# Designing a minibinder against a head decoration protein

The starting design is an 83-residue helical minibinder, and its target is a head decoration protein from Rhodospirillales.

Target sequence: MLDVQTYDPNELFTGSFPRHTQPMTIAAGQTLAALSVLGRETDTGALKLSDAGAADGSETPVAILLAATDTTGGAAQAPVYLAGCFNPELLVFGPGHDAATVKAAFLGTPMFLRAPL

Starting design: SSDVDKLLNVDELDDDPKAAAKAWADAINKYFGADDGDAADDDAAGGNMTLDQANELTRRVKAKVGITDDELNDLADEVLAES

Computed backbone of the complex, before any changes:
Amino acid sequence: MLDVQTYDPNELFTGSFPRHTQPMTIAAGQTLAALSVLGRETDTGALKLSDAGAADGSETPVAILLAATDTTGGAAQAPVYLAGCFNPELLVFGPGHDAATVKAAFLGTPMFLRAPL
Amino acid sequence: SSDVDKLLNVDELDDDPKAAAKAWADAINKYFGADDGDAADDDAAGGNMTLDQANELTRRVKAKVGITDDELNDLADEVLAES
Repeated sequence: MLDVQTYDPNELFTGSFPRHTQPMTIAAGQTLAALSVLGRETDTGALKLSDAGAADGSETPVAILLAATDTTGGAAQAPVYLAGCFNPELLVFGPGHDAATVKAAFLGTPMFLRAPL
Repeated sequence: SSDVDKLLNVDELDDDPKAAAKAWADAINKYFGADDGDAADDDAAGGNMTLDQANELTRRVKAKVGITDDELNDLADEVLAES
């Protein structure tokens, strides 16, 4: 069997569990890099960079952004990962978050963080 | 709770962690699909599972078989690679 792609230690996906994506509303006023870790505002359901110090519900990470997204011109839909197993070394964390805090927030969800082997 | 039993009846799962992980992974893949919420899904609607339902299902499966998140993830990898 020839499978050269399994030797990329910088691969975003670090497990066999399929990732699942869904378009979701990104809150207005965001300038987000690809793979930003997002939280959901309780009142609106909109996603934004998860800031551990927030108090609107978005302090709790729930999703990972697929591609760079700019909503300074207003809220917009963008695809996000809602399930999968991800390399935490490639993620973009908001204030107060790191691989450990995000993994803890993902406990009990179908979102998993696993370093490449 | 919120129709999670329609997605997967956790109370009737096999106590074997590997079998439970397979059932869990199959349910997530089937109902929490990457199909952009395609309304043409006529058996089990991909994207019908909400974030809250996916989280509840995951927690209930863990509790049923008594495993950690890392163990659930590893078992799901194993069974999906075997499929």

The binder's helix 2 lies against target F17, H20 and P110, and the loop after it reaches target L82 and A83. Helix 3 follows the target's G108–P110 loop, while helix 4 meets target S16, F17 and F112 and forms salt bridges with target K103 and R114.

Every structure and outcome here is a computational prediction, with no laboratory measurement behind it. Each variant is made from the working design, the best up to that point, and compared with it. All substitutions are in the binder.

## A25E

Q: What happens with A25E in helix 2?

A: Predicted affinity falls sharply. The alanine rests against target F17, whereas the glutamate variant cannot be placed reliably on the target. A larger, charged side chain probably fits poorly beside that ring. The starting design stays.

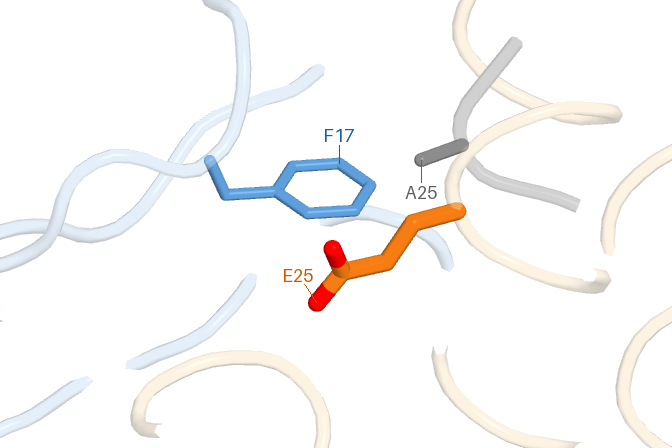
A25E beside target F17, with the old side chain gray, the new one orange and target residues blue. The close-ups each come from a single predicted structure, whose polar contacts are dashed; the discussion ignores those that don't recur across predictions.

## F32N/D69N

Q: How does F32N/D69N fare?

A: It ranks worse and is dropped. Binder F32 lies against target L82 and A83, while binder D69 touches target L107 and hydrogen-bonds to the G108 backbone. The variant has no dependable binding position. Losing the aromatic ring may matter, but the two effects cannot be separated.

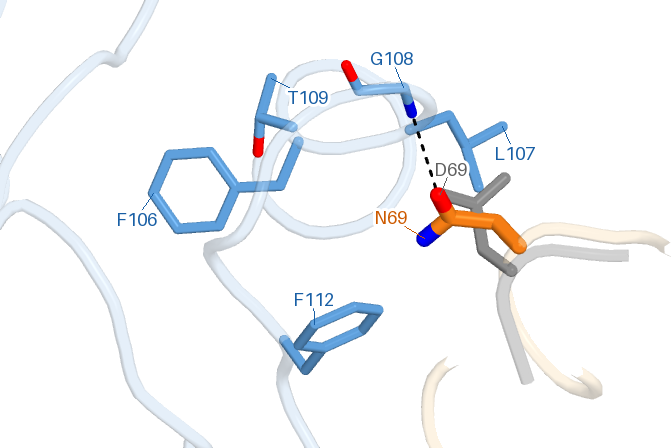
D69N with target F106, L107, G108, T109 and F112.

## F32Y/N73L

Q: What does F32Y/N73L do?

A: It is expected to enhance affinity greatly and becomes the working design. The tyrosine keeps the backbone hydrogen bond to target H20 and the contacts with L82 and A83, and adds P110. In helix 4, the asparagine touches only target F112, whereas leucine also reaches F17, C85 and R114. Binder D70 switches from target K103 to R114, and binder A25 leaves target F17. Broader nonpolar contact plausibly explains the gain, though either substitution could contribute.

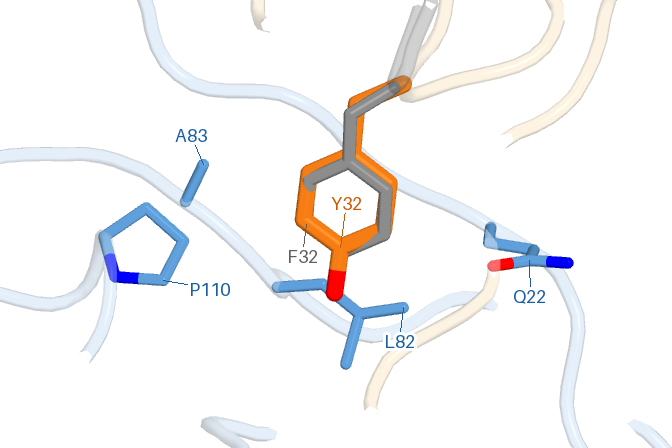
F32Y with target Q22, L82, A83 and P110.

## D77E

Q: What follows from D77E in helix 4?

A: Predicted affinity rises, and E77 is carried forward. The aspartate hydrogen-bonds to the backbone of target S16 and F17. Glutamate keeps the S16 bond, lies against F17 instead of bonding to it, and takes over the R114 salt bridge from binder D70. Binder A76 also meets target F17. The extra length may help span S16 and R114.

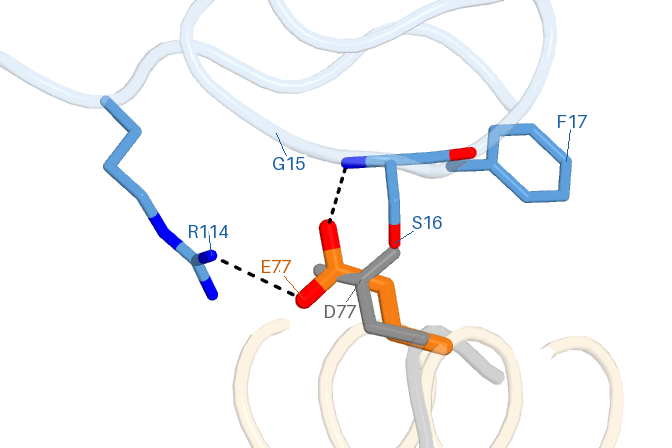
D77E with target G15, S16, F17 and R114.

## Y32W

Q: How does Y32W affect the loop's grip?

A: The predicted effect is strongly negative, so Y32 stays. Tryptophan still touches target L82, A83 and P110 and gains a hydrogen bond to Q22, but the backbone bond to H20 gives way to simple contact. The larger ring may push the binder's loop out of position.

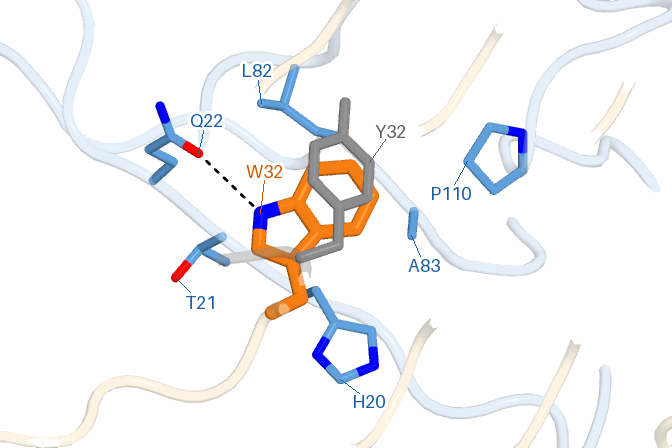
Y32W with target H20, T21, Q22, L82, A83 and P110.

## Y32F

Q: What comes of Y32F?

A: This variant ranks worse and is set aside. Phenylalanine touches target H20, Q22, L82 and A83, but loses P110 and the backbone bond to H20. Only the hydroxyl differs, suggesting that it helps seat the ring and that tyrosine contributed to the earlier gain.

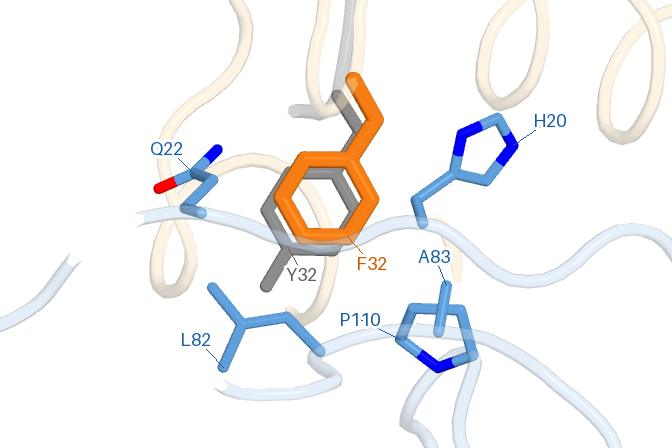
Y32F with target H20, Q22, L82, A83 and P110.

## T58H

Q: What is the result of T58H in helix 3?

A: It is expected to reduce affinity greatly and is not kept. Like threonine, histidine touches target G108 and T109, and it adds F112 and a bond to the T109 backbone. However, binder R59 loses target G108. The ring may crowd this loop, though the contacts alone do not explain so large a drop.

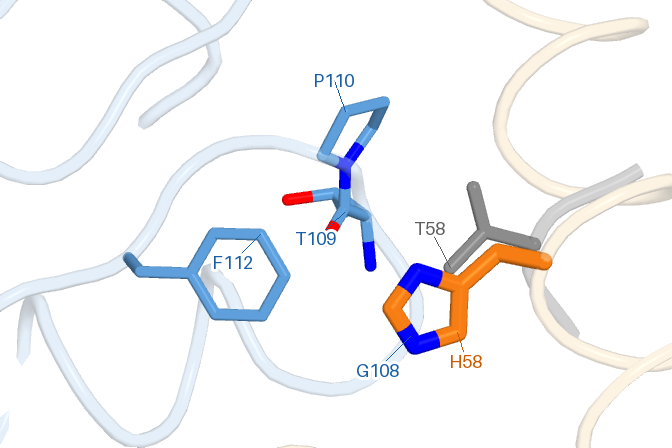
T58H with target G108, T109, P110 and F112.

## N29E/E77A

Q: Where does N29E/E77A rank?

A: It ranks far worse, leaving the working design unchanged. At binder position 29, glutamate still touches target H20 but lacks asparagine's hydrogen bond. At 77, alanine only grazes target S16, giving up the backbone bond, the F17 contact and the R114 salt bridge. Binder D70 pairs with that arginine instead. Either set of losses could be responsible.

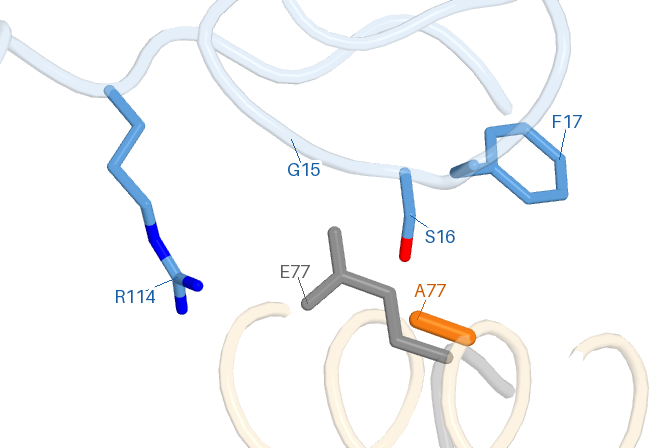
E77A with target G15, S16, F17 and R114.

## L51F/N55Q

Q: What does L51F/N55Q do in helix 3?

A: Predicted affinity falls steeply, and neither substitution is retained. Phenylalanine keeps leucine's contact with target V62 and adds L82, while glutamine touches target T109 as asparagine does. Both side chains are larger, but the contacts reveal no clear cause.

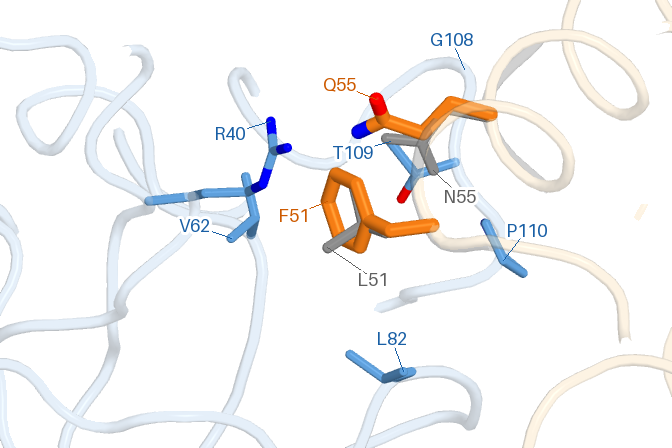
L51F/N55Q with target R40, V62, L82, G108, T109 and P110.

## D69Q

Q: How does D69Q in helix 4 turn out?

A: The predicted effect is positive, and Q69 joins the working design. Aspartate touches target L107 and bonds to the G108 backbone. Glutamine keeps both, adds backbone bonds to F106, T109 and M111, and touches F112. Its longer, neutral amide can both donate and accept hydrogen bonds, which likely suits this exposed backbone. Binder L72 gains target F112, while binder L73 and E77 lose contact with target F17.

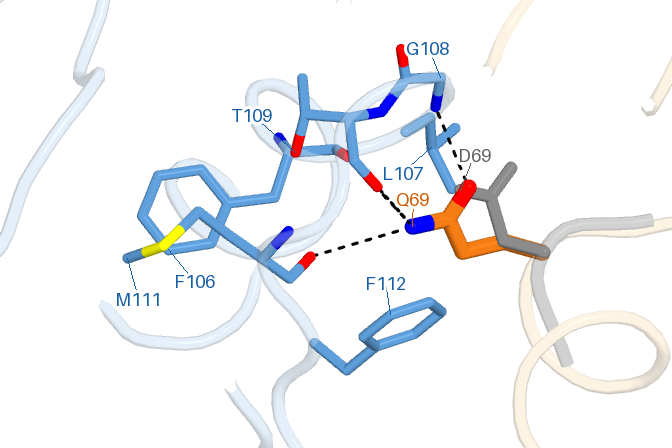
D69Q with target F106, L107, G108, T109, M111 and F112.

## L51M

Q: What is the effect of L51M?

A: Predicted affinity is about the same, so L51 remains. Methionine keeps the contact with target V62 and adds target M24. Either flexible nonpolar side chain seems adequate here.

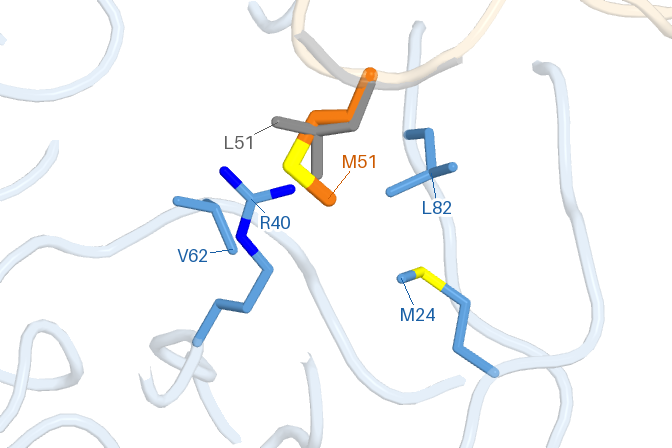
L51M with target M24, R40, V62 and L82.

## Y32F with Q69 in place

Q: How does Y32F fare in this background?

A: It ranks worse, and Y32 is retained. As before, phenylalanine loses target P110 and the backbone bond to H20. A new bond from binder M49's backbone to target Q22 apparently does not compensate.

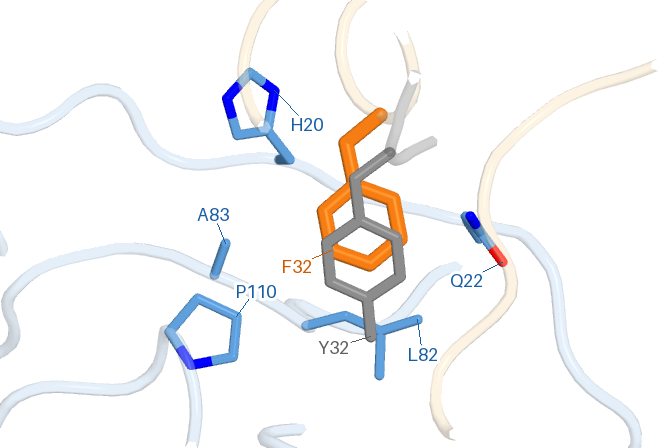
Y32F with target H20, Q22, L82, A83 and P110.

## A54Y

Q: What happens with A54Y in helix 3?

A: Predicted affinity falls heavily, so A54 stays. Both residues touch target P110, but with tyrosine present, binder I28 loses P110 and binder Y32 loses target L82 and its backbone bond to H20. The added bulk probably displaces these neighbors.

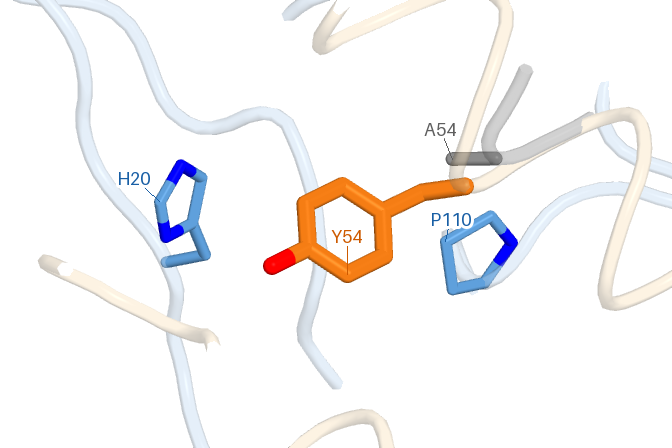
A54Y with target H20 and P110.

## D36E

Q: Does D36E, in the loop after helix 2, make a difference?

A: The ranking is essentially unchanged, and D36 remains. Neither side chain makes lasting contact with the target, which fits the lack of effect.

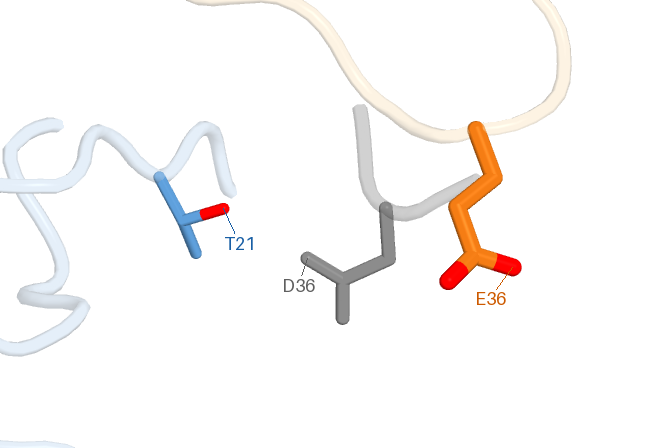
D36E with target T21.

## L80W

Q: What does L80W do near the end of helix 4?

A: It is expected to reduce affinity and is discarded. Leucine lies against target F17 and P18, whereas tryptophan touches S16 and P18. Giving up the nonpolar F17 ring for a small polar residue is probably a poor exchange.

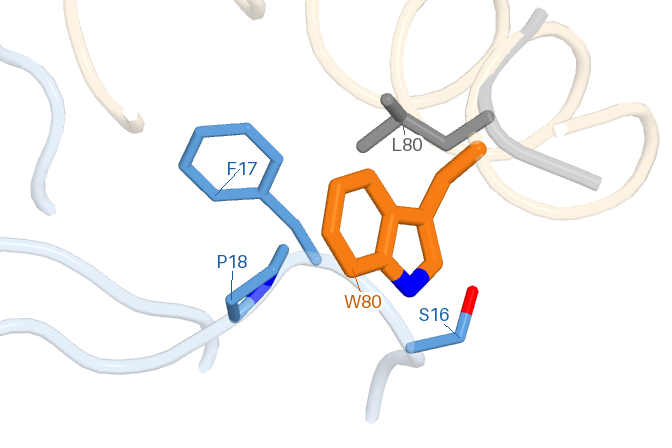
L80W with target S16, F17 and P18.

## I28S/D35A

Q: How does I28S/D35A compare?

A: It ranks far worse and is not adopted. Binder I28 bridges target F17 and P110, while binder D35 only brushes target R19 and H20. No reliable docked arrangement emerges for the variant. Losing isoleucine's nonpolar bulk is the likelier cause, though it is not tested alone.

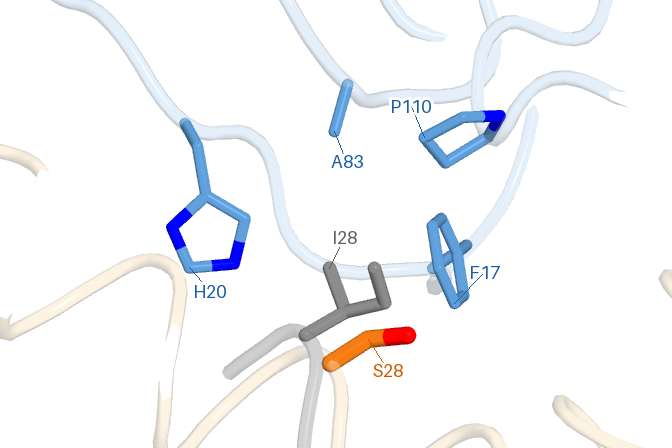
I28S with target F17, H20, A83 and P110.

## D52L

Q: What comes of D52L in helix 3?

A: The predicted effect is roughly neutral, so D52 stays. Its salt bridge with target R40 becomes a simple contact, and binder L51 gains target M24. The salt bridge may add little, or the new contacts may offset its loss.

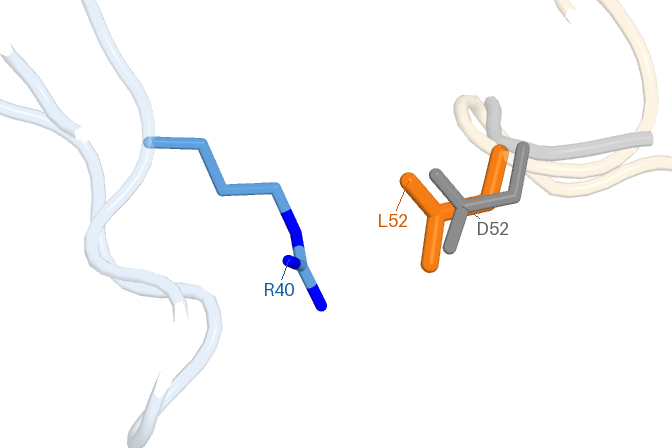
D52L with target R40.

## L73D

Q: What is the outcome of L73D in helix 4?

A: Predicted affinity falls sharply, and L73 is kept. Leucine nestles against target C85, F112 and R114, while the aspartate variant's placement is uncertain. Burying a charge beside F112 is probably costly, even with an arginine nearby.

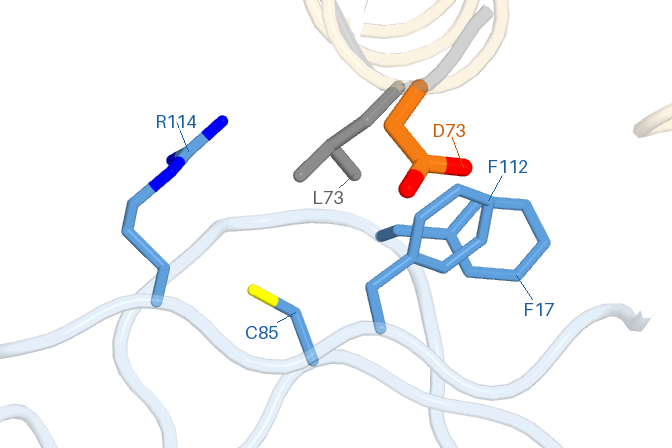
L73D laid onto the earlier design's pose, with target F17, C85, F112 and R114.

## The final design

The best design carries F32Y/D69Q/N73L/D77E. It ranks far better than the start, and its interface is predicted with confidence.

Final design: SSDVDKLLNVDELDDDPKAAAKAWADAINKYYGADDGDAADDDAAGGNMTLDQANELTRRVKAKVGITQDELLDLAEEVLAES

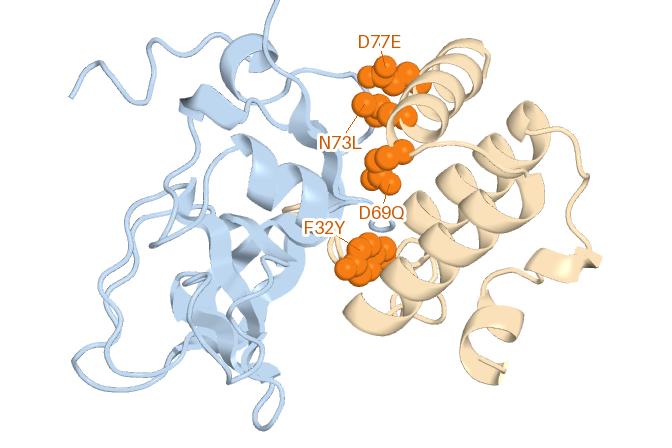
The final complex, with the target pale blue, the binder pale orange and side chains that differ from the start as orange spheres.

## What this target wants

The predictions favor nonpolar cover over target F17, P110 and F112, supplied by binder W24, I28, L72, L73, A76 and L80. At binder position 32 they prefer tyrosine to phenylalanine or tryptophan, with its ring against target L82, A83 and P110 and its backbone bonded to H20.

The favored polar groups reach exposed target backbone. Binder Q69 bonds along the target's F106–M111 stretch, and binder E77 links target S16 and R114. Binder N29, bonded to target H20, also seems worth preserving, though it is never changed alone.

The predictions argue against acidic side chains at binder positions 25 and 73, and against bulky rings at 54, 58 and 80. They leave some freedom at 36 and 52, and for methionine at 51. Added contacts alone are a poor guide, since several larger side chains gain partners yet lower predicted affinity.